Antibody Fv variants against a DjlA N-terminal domain protein

The target is a co-chaperone DjlA N-terminal domain-containing protein from an unclassified Okeania.

Target sequence: MNLVSVNNIIQLAALASVVDGHASDQEKNLIVEMGSDLLNTPQEQVRKILDRCIETFENQGFANHSEAALHSGLDALRSLDPSQKHLAFYICEKVIYQDGIESGEIEFIQQLDQLDRTAFS

Starting Fv, with heavy (H:) and light (L:) chains each numbered sequentially: VH: QVQLVQSGAEVKKPGASVKVSCKASGYTFTLFYINWMRQAPGQGLEWMGWIDPGDGETTYADKFQGRVTFTLDTSISTAYMELSRLRSDDTAVYYCARSNKGVLPRIFHYWGQGTLVTVSS VL: DVVMTQSPLSLPVTLGQPASISCRSSQSLVYGAVDNLLHWYLQKPGQSPQLLIYLASNRASGVPDRFSGSGSGTDFTLKISRVEAEDVGVYYCMQSFDTPFTFGQGTKLEIK

Predicted structure:
Amino acid sequence: MNLVSVNNIIQLAALASVVDGHASDQEKNLIVEMGSDLLNTPQEQVRKILDRCIETFENQGFANHSEAALHSGLDALRSLDPSQKHLAFYICEKVIYQDGIESGEIEFIQQLDQLDRTAFS
Amino acid sequence: QVQLVQSGAEVKKPGASVKVSCKASGYTFTLFYINWMRQAPGQGLEWMGWIDPGDGETTYADKFQGRVTFTLDTSISTAYMELSRLRSDDTAVYYCARSNKGVLPRIFHYWGQGTLVTVSS
Amino acid sequence: DVVMTQSPLSLPVTLGQPASISCRSSQSLVYGAVDNLLHWYLQKPGQSPQLLIYLASNRASGVPDRFSGSGSGTDFTLKISRVEAEDVGVYYCMQSFDTPFTFGQGTKLEIK
Repeated sequence: MNLVSVNNIIQLAALASVVDGHASDQEKNLIVEMGSDLLNTPQEQVRKILDRCIETFENQGFANHSEAALHSGLDALRSLDPSQKHLAFYICEKVIYQDGIESGEIEFIQQLDQLDRTAFS
Repeated sequence: QVQLVQSGAEVKKPGASVKVSCKASGYTFTLFYINWMRQAPGQGLEWMGWIDPGDGETTYADKFQGRVTFTLDTSISTAYMELSRLRSDDTAVYYCARSNKGVLPRIFHYWGQGTLVTVSS
Repeated sequence: DVVMTQSPLSLPVTLGQPASISCRSSQSLVYGAVDNLLHWYLQKPGQSPQLLIYLASNRASGVPDRFSGSGSGTDFTLKISRVEAEDVGVYYCMQSFDTPFTFGQGTKLEIK
């Protein structure tokens, strides 16, 4: 998988982890483990990408600006093929469900998926 | 709070049709599947299919293909299940339940109260 | 279709004693190498089913910790460490790996 696709998938996972607050260490570790395994990318490289994305999103205040967060997510999705989108959403779901099945983050991810599927029309 | 409220009990004759409603509240209706299950008296649960309120796409279990139709009225956040050519063995409690659209978890955390449909001559 | 087989189908239990319910699937339910798409529901008398356990081992919100789920692949177990009167009802396993989603036959738990 090329580095651009890896970057965009990890960006989506980072977005899912910060959308309702700061990303926890547990969430970060999960993204690094799953990202490394599923994207065939060294853990150190995944962590470097992830830390950069989280820092950027926290500086932009995405937890309080859901429209900007959706726009960032849609931009990352536009460069991914269907199988890469599947991996991205799978990682996002695992991260979100760390907080339990009723996480408010699930509506954000479902909204992002729905908007992406309708954007090509 | 997420809530699914179903229409009241129905008594039908063989050969008729029944249409059960499921009104959703407390969440964004278009972001989650509506699933339909039934349970014959003294028996287990049976999945009938789902509808995606975001795009209207349906999936029917093969057993019900050709007799069941799922429809929507998104303006009132309501899903409908219509079962035609009723037989006595269609006597059951019919349930709607919400599920996520993603791979994990496709589970039924929120259920309607159930609608008894009795088919008798 | 994925066939889900529960045992026992009837489970009389003395109050305060443990209970164990088995669920076996006709095919592996493992997704993404680690996630078992197997869930447990309780239907109390006169009520809609309620989620107890999702992804084989995770308790749903508000479910007491005396409930635990385990297993992987094709063999799954729900355990109740100490049965209480409110645990009476029918327990169903369900797979969400492949459509149609399918339930086990149910296990009726009763206090004897």

All structures and binding effects here are computed predictions, not experimental measurements.

Q: The first design makes H:Leu31Asn in CDR-H1, where the leucine rests against the target's Gln110, Gln111 and Gln114 (target residues carry no prefix). Which is predicted to bind more tightly, this variant or the starting design?

A: The starting design, by a wide margin, so it remains the incumbent. The variant cannot be placed reliably on the target. Asparagine, being more polar, probably cannot replace leucine's packing along this helix.

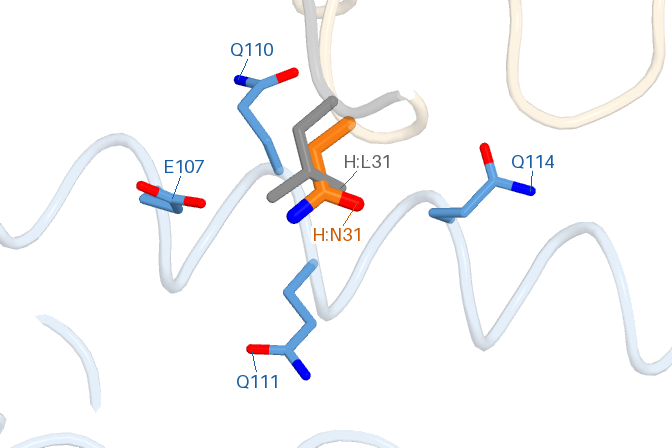
H:Leu31Asn, with the old side chain in gray, the new one in orange and target Glu107, Gln110, Gln111 and Gln114 in blue. The close-ups each come from a single predicted structure, whose polar contacts are dashed; the description keeps to bonds found in a majority of the models.

Q: H:Pro105Leu replaces a CDR-H3 proline that lies against Tyr97 and Ile101. Is the variant predicted to bind more strongly than the incumbent?

A: Yes, and it becomes the incumbent. The leucine packs against Glu93 and Ile101, and its backbone hydrogen-bonds to Glu93. Tyr97 loses hydrogen bonds to H:Asn100 and the H:Leu104 backbone but gains packing from L:Tyr54 and L:Leu55. Unlike proline, leucine has a backbone NH to donate, which may explain part of the gain.

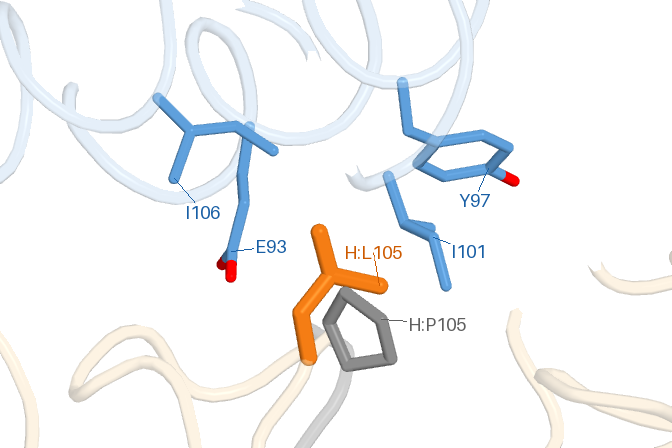
H:Pro105Leu with target Glu93, Tyr97, Ile101 and Ile106.

Q: H:Phe32Lys + H:His109Lys replaces a CDR-H1 ring touching Ile106 and Glu107, and a CDR-H3 histidine that touches Ile101 and Glu102 and hydrogen-bonds to the latter. Is the pair expected to be affinity-enhancing, affinity-reducing or neutral?

A: Affinity-reducing, as modelled, so the incumbent stays. H:Lys109 keeps the Ile101 contact and forms a salt bridge with Glu102, while H:Lys32 only grazes Ile106. Lost aromatic packing may outweigh the new charge pair, though the two effects cannot be separated.

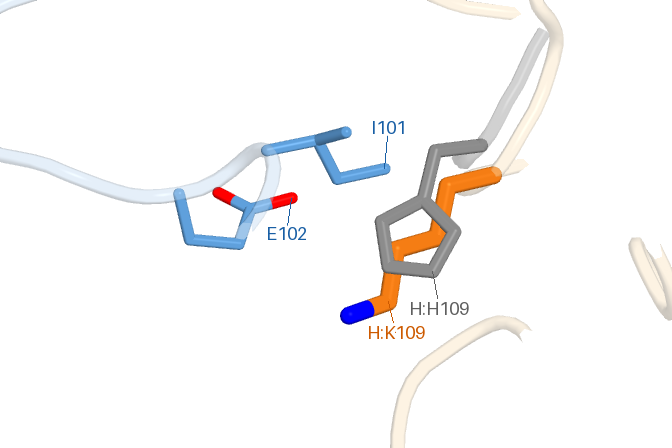
H:His109Lys with target Ile101 and Glu102.

Q: In CDR-H3, H:Lys101 packs against Gln110, hydrogen-bonds to it through the backbone and sits near the similarly charged Arg117. If we make H:Lys101Gly, do we lose predicted affinity?

A: Yes, it falls sharply, and the lysine stays. Glycine hardly reaches Gln110. H:Leu105 trades its Glu93 contacts for Ile106, and H:Thr28 loses a hydrogen bond to Glu107, although H:Thr30 gains a backbone one to Gln114. Glycine may loosen the loop, costing more than relief from repulsion returns.

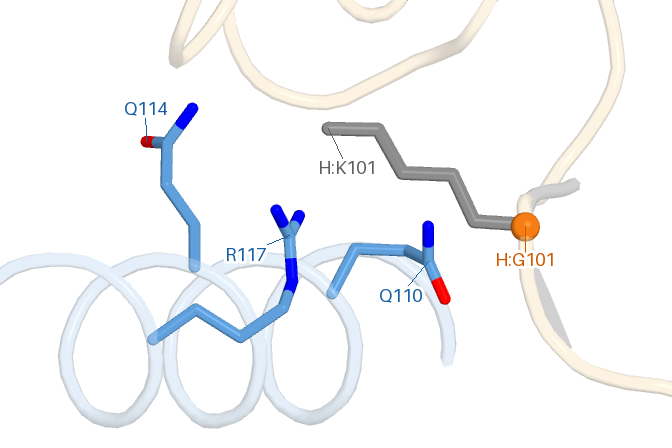
H:Lys101Gly with target Gln110, Gln114 and Arg117.

Q: L:Asp35Ser changes a CDR-L1 aspartate that packs against Tyr90 and Lys94, with a hydrogen bond to the first and a salt bridge to the second. Which is modelled as binding more tightly, variant or incumbent?

A: The incumbent, by far. No dependable bound arrangement emerges for the variant. Serine is short and uncharged, so it probably cannot engage both partners as aspartate does.

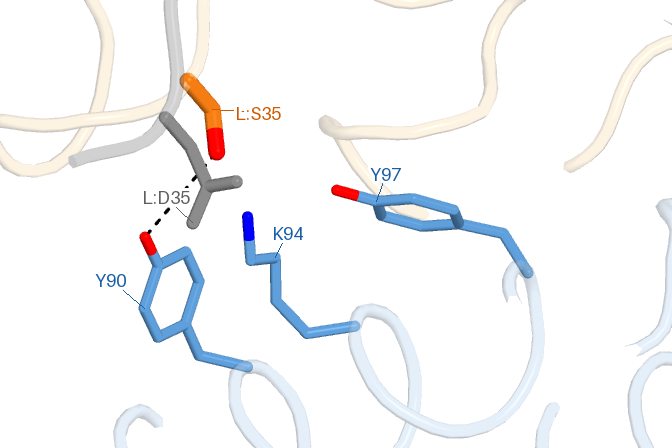
L:Asp35Ser with target Tyr90, Lys94 and Tyr97.

Q: H:Val103Leu enlarges a CDR-H3 residue whose backbone hydrogen-bonds to Glu93. Is stronger binding predicted?

A: No, it appears comparable, and the incumbent keeps its valine. Leucine makes the same backbone bond, which presumably depends little on which of these side chains is present.

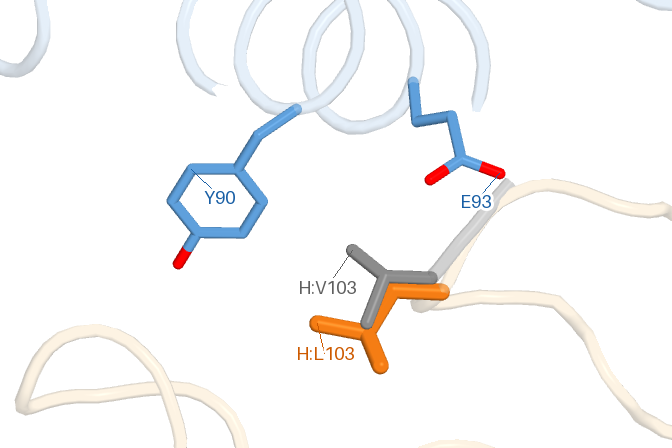
H:Val103Leu with target Tyr90 and Glu93.

Q: H:Ile107Leu + L:Gly32Leu changes a CDR-H3 isoleucine packed against Ile101 and a CDR-L1 glycine that just brushes Tyr90. Does this design enhance, reduce or preserve predicted affinity?

A: It enhances it, and both mutations enter the incumbent. H:Leu107 has only faint contact with Ile101, while L:Leu32 settles against Tyr90. Covering that aromatic ring with a nonpolar side chain is a plausible benefit, but neither mutation is tested alone.

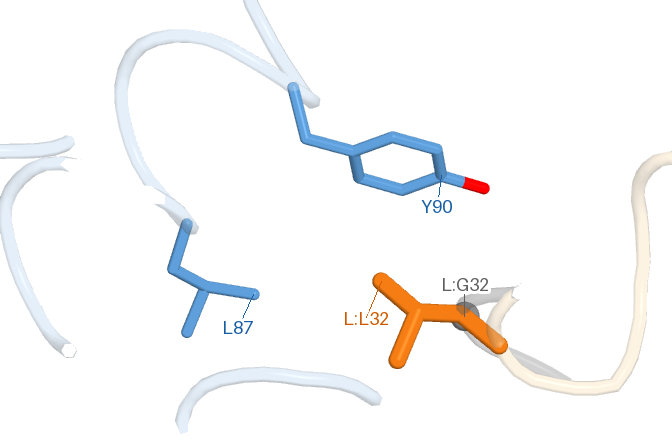
L:Gly32Leu with target Leu87 and Tyr90.

Q: L:Asp35 still lies against Tyr90 and Lys94, with its hydrogen bond and salt bridge intact. If we make L:Asp35Glu, is affinity expected to fall?

A: Yes, steeply, so the aspartate stays. Glutamate keeps the packing and salt bridge but hydrogen-bonds to Tyr97 instead of Tyr90, and H:Leu105 loses its hold on Glu93. Together with the serine result, this suggests that the site needs aspartate's particular reach as well as its charge.

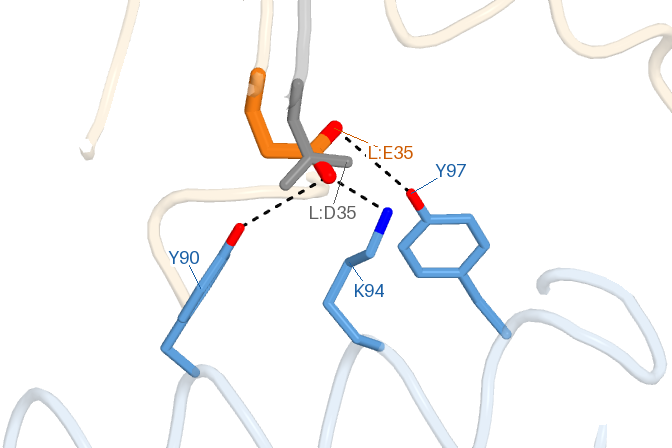
L:Asp35Glu with target Tyr90, Lys94 and Tyr97.

Q: L:Tyr54Arg replaces a framework tyrosine that leans on Tyr97 and Ile101. Between this variant and the incumbent, which has the tighter predicted binding?

A: The incumbent, by a large margin. Arginine touches both residues and adds a hydrogen bond to the Tyr97 backbone. However, H:Val103 and H:Leu105 lose their backbone bonds to Glu93, and H:Leu105 its packing there. A charged group may suit this largely nonpolar patch poorly and disturb CDR-H3.

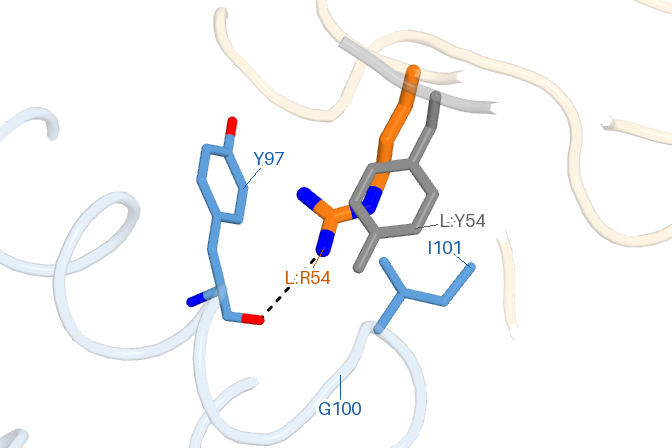
L:Tyr54Arg with target Tyr97, Gly100 and Ile101.

Q: H:His109Leu removes the histidine that contacts Ile101 and Glu102 and hydrogen-bonds to the latter. Is the variant predicted to bind more strongly?

A: No, it looks about equal, and the incumbent is unchanged. Leucine packs against both residues without the hydrogen bond. That bond may be worth little, or nonpolar contact may make up for it.

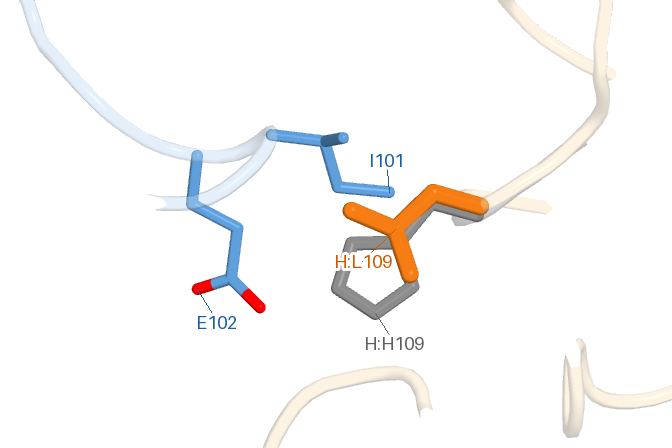
H:His109Leu with target Ile101 and Glu102.

Q: L:Val34Gly removes a CDR-L1 side chain in only glancing contact with Tyr90 and Lys94. Is its computed effect affinity-enhancing, affinity-reducing or neutral?

A: Affinity-enhancing in the prediction, making this design the incumbent. The glycine itself only skims Tyr90, but neighbouring L:Ala33 now packs against that residue and forms a backbone hydrogen bond to it. H:Val103 also gains contact with His86. Glycine's backbone freedom probably lets the loop fit more closely.

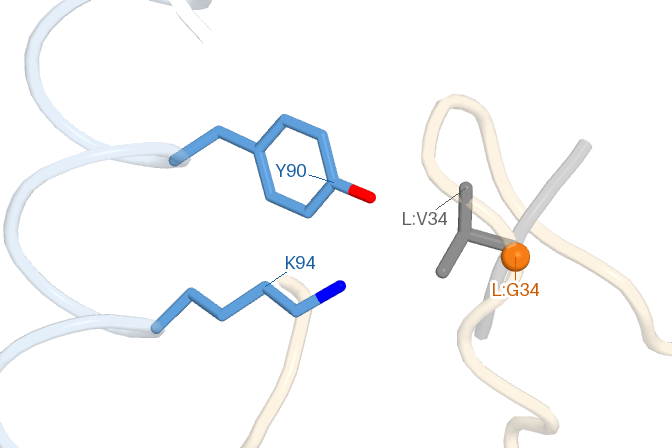
L:Val34Gly with target Tyr90 and Lys94.

Q: H:Phe32 rests on Ile106 and Glu107. If we add a hydroxyl with H:Phe32Tyr, do we lose predicted affinity?

A: No, it is kept at about the same level, and the incumbent stands. Tyrosine packs against Gln110 instead, and H:Asn100 also gains contact there. One set of contacts seems to substitute for the other.

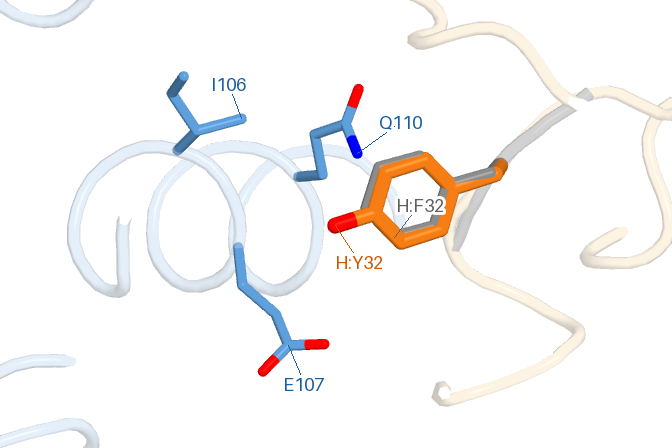
H:Phe32Tyr with target Ile106, Glu107 and Gln110.

Q: H:Asp55Gly changes a CDR-H2 aspartate that pairs with Arg117 in the starting design but has no consistent target contact in the incumbent. Which is expected to bind more tightly, variant or incumbent?

A: Neither; they look equivalent, and the mutation is not carried forward. Glycine makes no lasting contact either, so there is probably little here to lose.

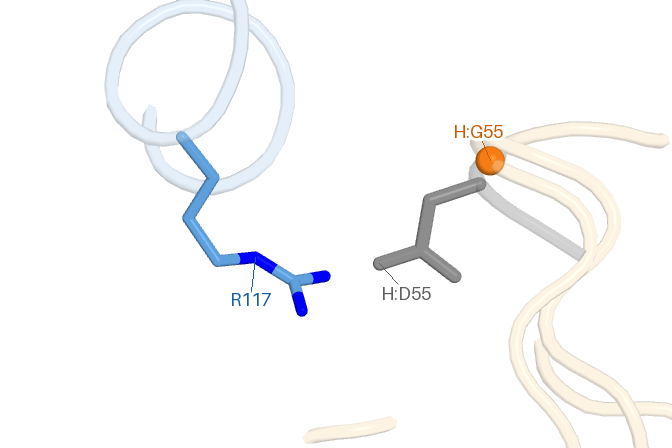
H:Asp55Gly with target Arg117.

Q: H:Lys101Pro replaces a lysine whose only notable interaction in the incumbent is its closeness to the positive Arg117. Is the variant predicted to bind more strongly?

A: No, it is predicted to bind more weakly and is set aside. Proline packs against Gln110, H:Thr28 hydrogen-bonds to Glu107, and H:Thr30 gains a backbone bond to Gln114. These added contacts do not explain the decline.

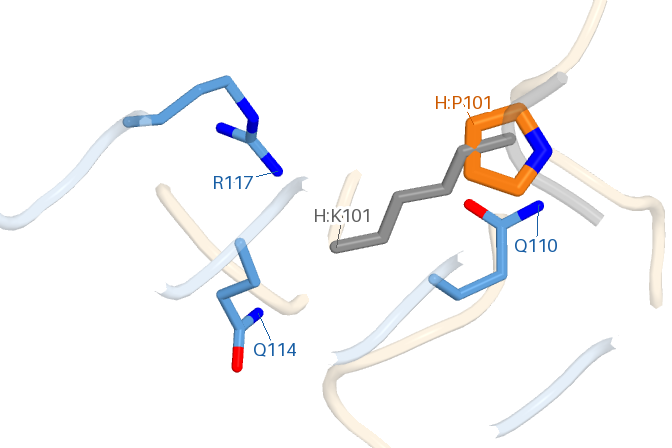
H:Lys101Pro with target Gln110, Gln114 and Arg117.

Q: H:Lys101Tyr puts an aromatic ring in place of the same lysine near Arg117. Does it raise, lower or maintain modelled affinity?

A: It lowers it, so the incumbent holds. Tyrosine contacts Gln110, Asp113 and Gln114, with a backbone hydrogen bond to Gln110 and another hydrogen bond to Gln114. H:Thr28 bonds to Glu107, H:Phe32 reaches Gln110, and H:Thr30 swaps its Gln114 bond for a backbone one. Again the contacts leave the result unexplained. Since glycine, proline and tyrosine all fare worse, lysine may best support the loop's bound shape.

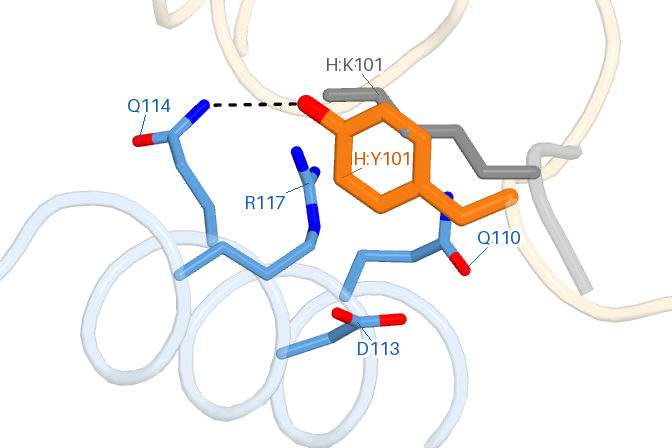
H:Lys101Tyr with target Gln110, Asp113, Gln114 and Arg117.

The best design overall carries H:Pro105Leu + H:Ile107Leu + L:Gly32Leu + L:Val34Gly. It is predicted to bind far better than the start, with a confidently modelled interface.

Final sequence: VH: QVQLVQSGAEVKKPGASVKVSCKASGYTFTLFYINWMRQAPGQGLEWMGWIDPGDGETTYADKFQGRVTFTLDTSISTAYMELSRLRSDDTAVYYCARSNKGVLLRLFHYWGQGTLVTVSS VL: DVVMTQSPLSLPVTLGQPASISCRSSQSLVYLAGDNLLHWYLQKPGQSPQLLIYLASNRASGVPDRFSGSGSGTDFTLKISRVEAEDVGVYYCMQSFDTPFTFGQGTKLEIK

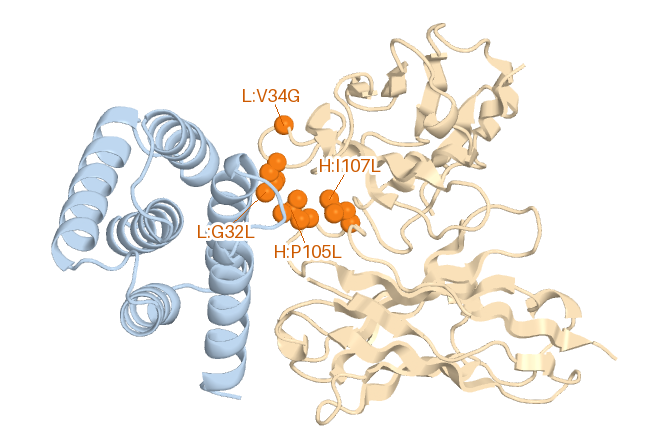
The final complex, with the target in pale blue, the binder in pale orange and side chains that differ from the start as orange spheres.

The predictions favor nonpolar and aromatic cover for the target's Tyr90, Tyr97 and Ile101, supplied by H:Leu104, H:Leu105, L:Tyr31, L:Leu32, L:Tyr54 and L:Leu55. They also favor a CDR-H3 backbone that hydrogen-bonds to Glu93 from H:Val103 through H:Leu105. In CDR-L1, they prefer a flexible L:Gly34 and the short acid L:Asp35 joining Tyr90 and Lys94. Across the site, H:Leu31 packs along the Gln110 to Gln114 stretch, H:Asp52 pairs with Arg117, and either phenylalanine or tyrosine serves at H:32.

Leucine at H:103 or H:109 and glycine at H:55 are tolerated without gain. The predictions argue against asparagine at H:31, arginine at L:54, paired lysines at H:32 and H:109, and serine or glutamate at L:35. They also favor keeping H:Lys101 despite the nearby positive charge, even over replacements that make more contacts.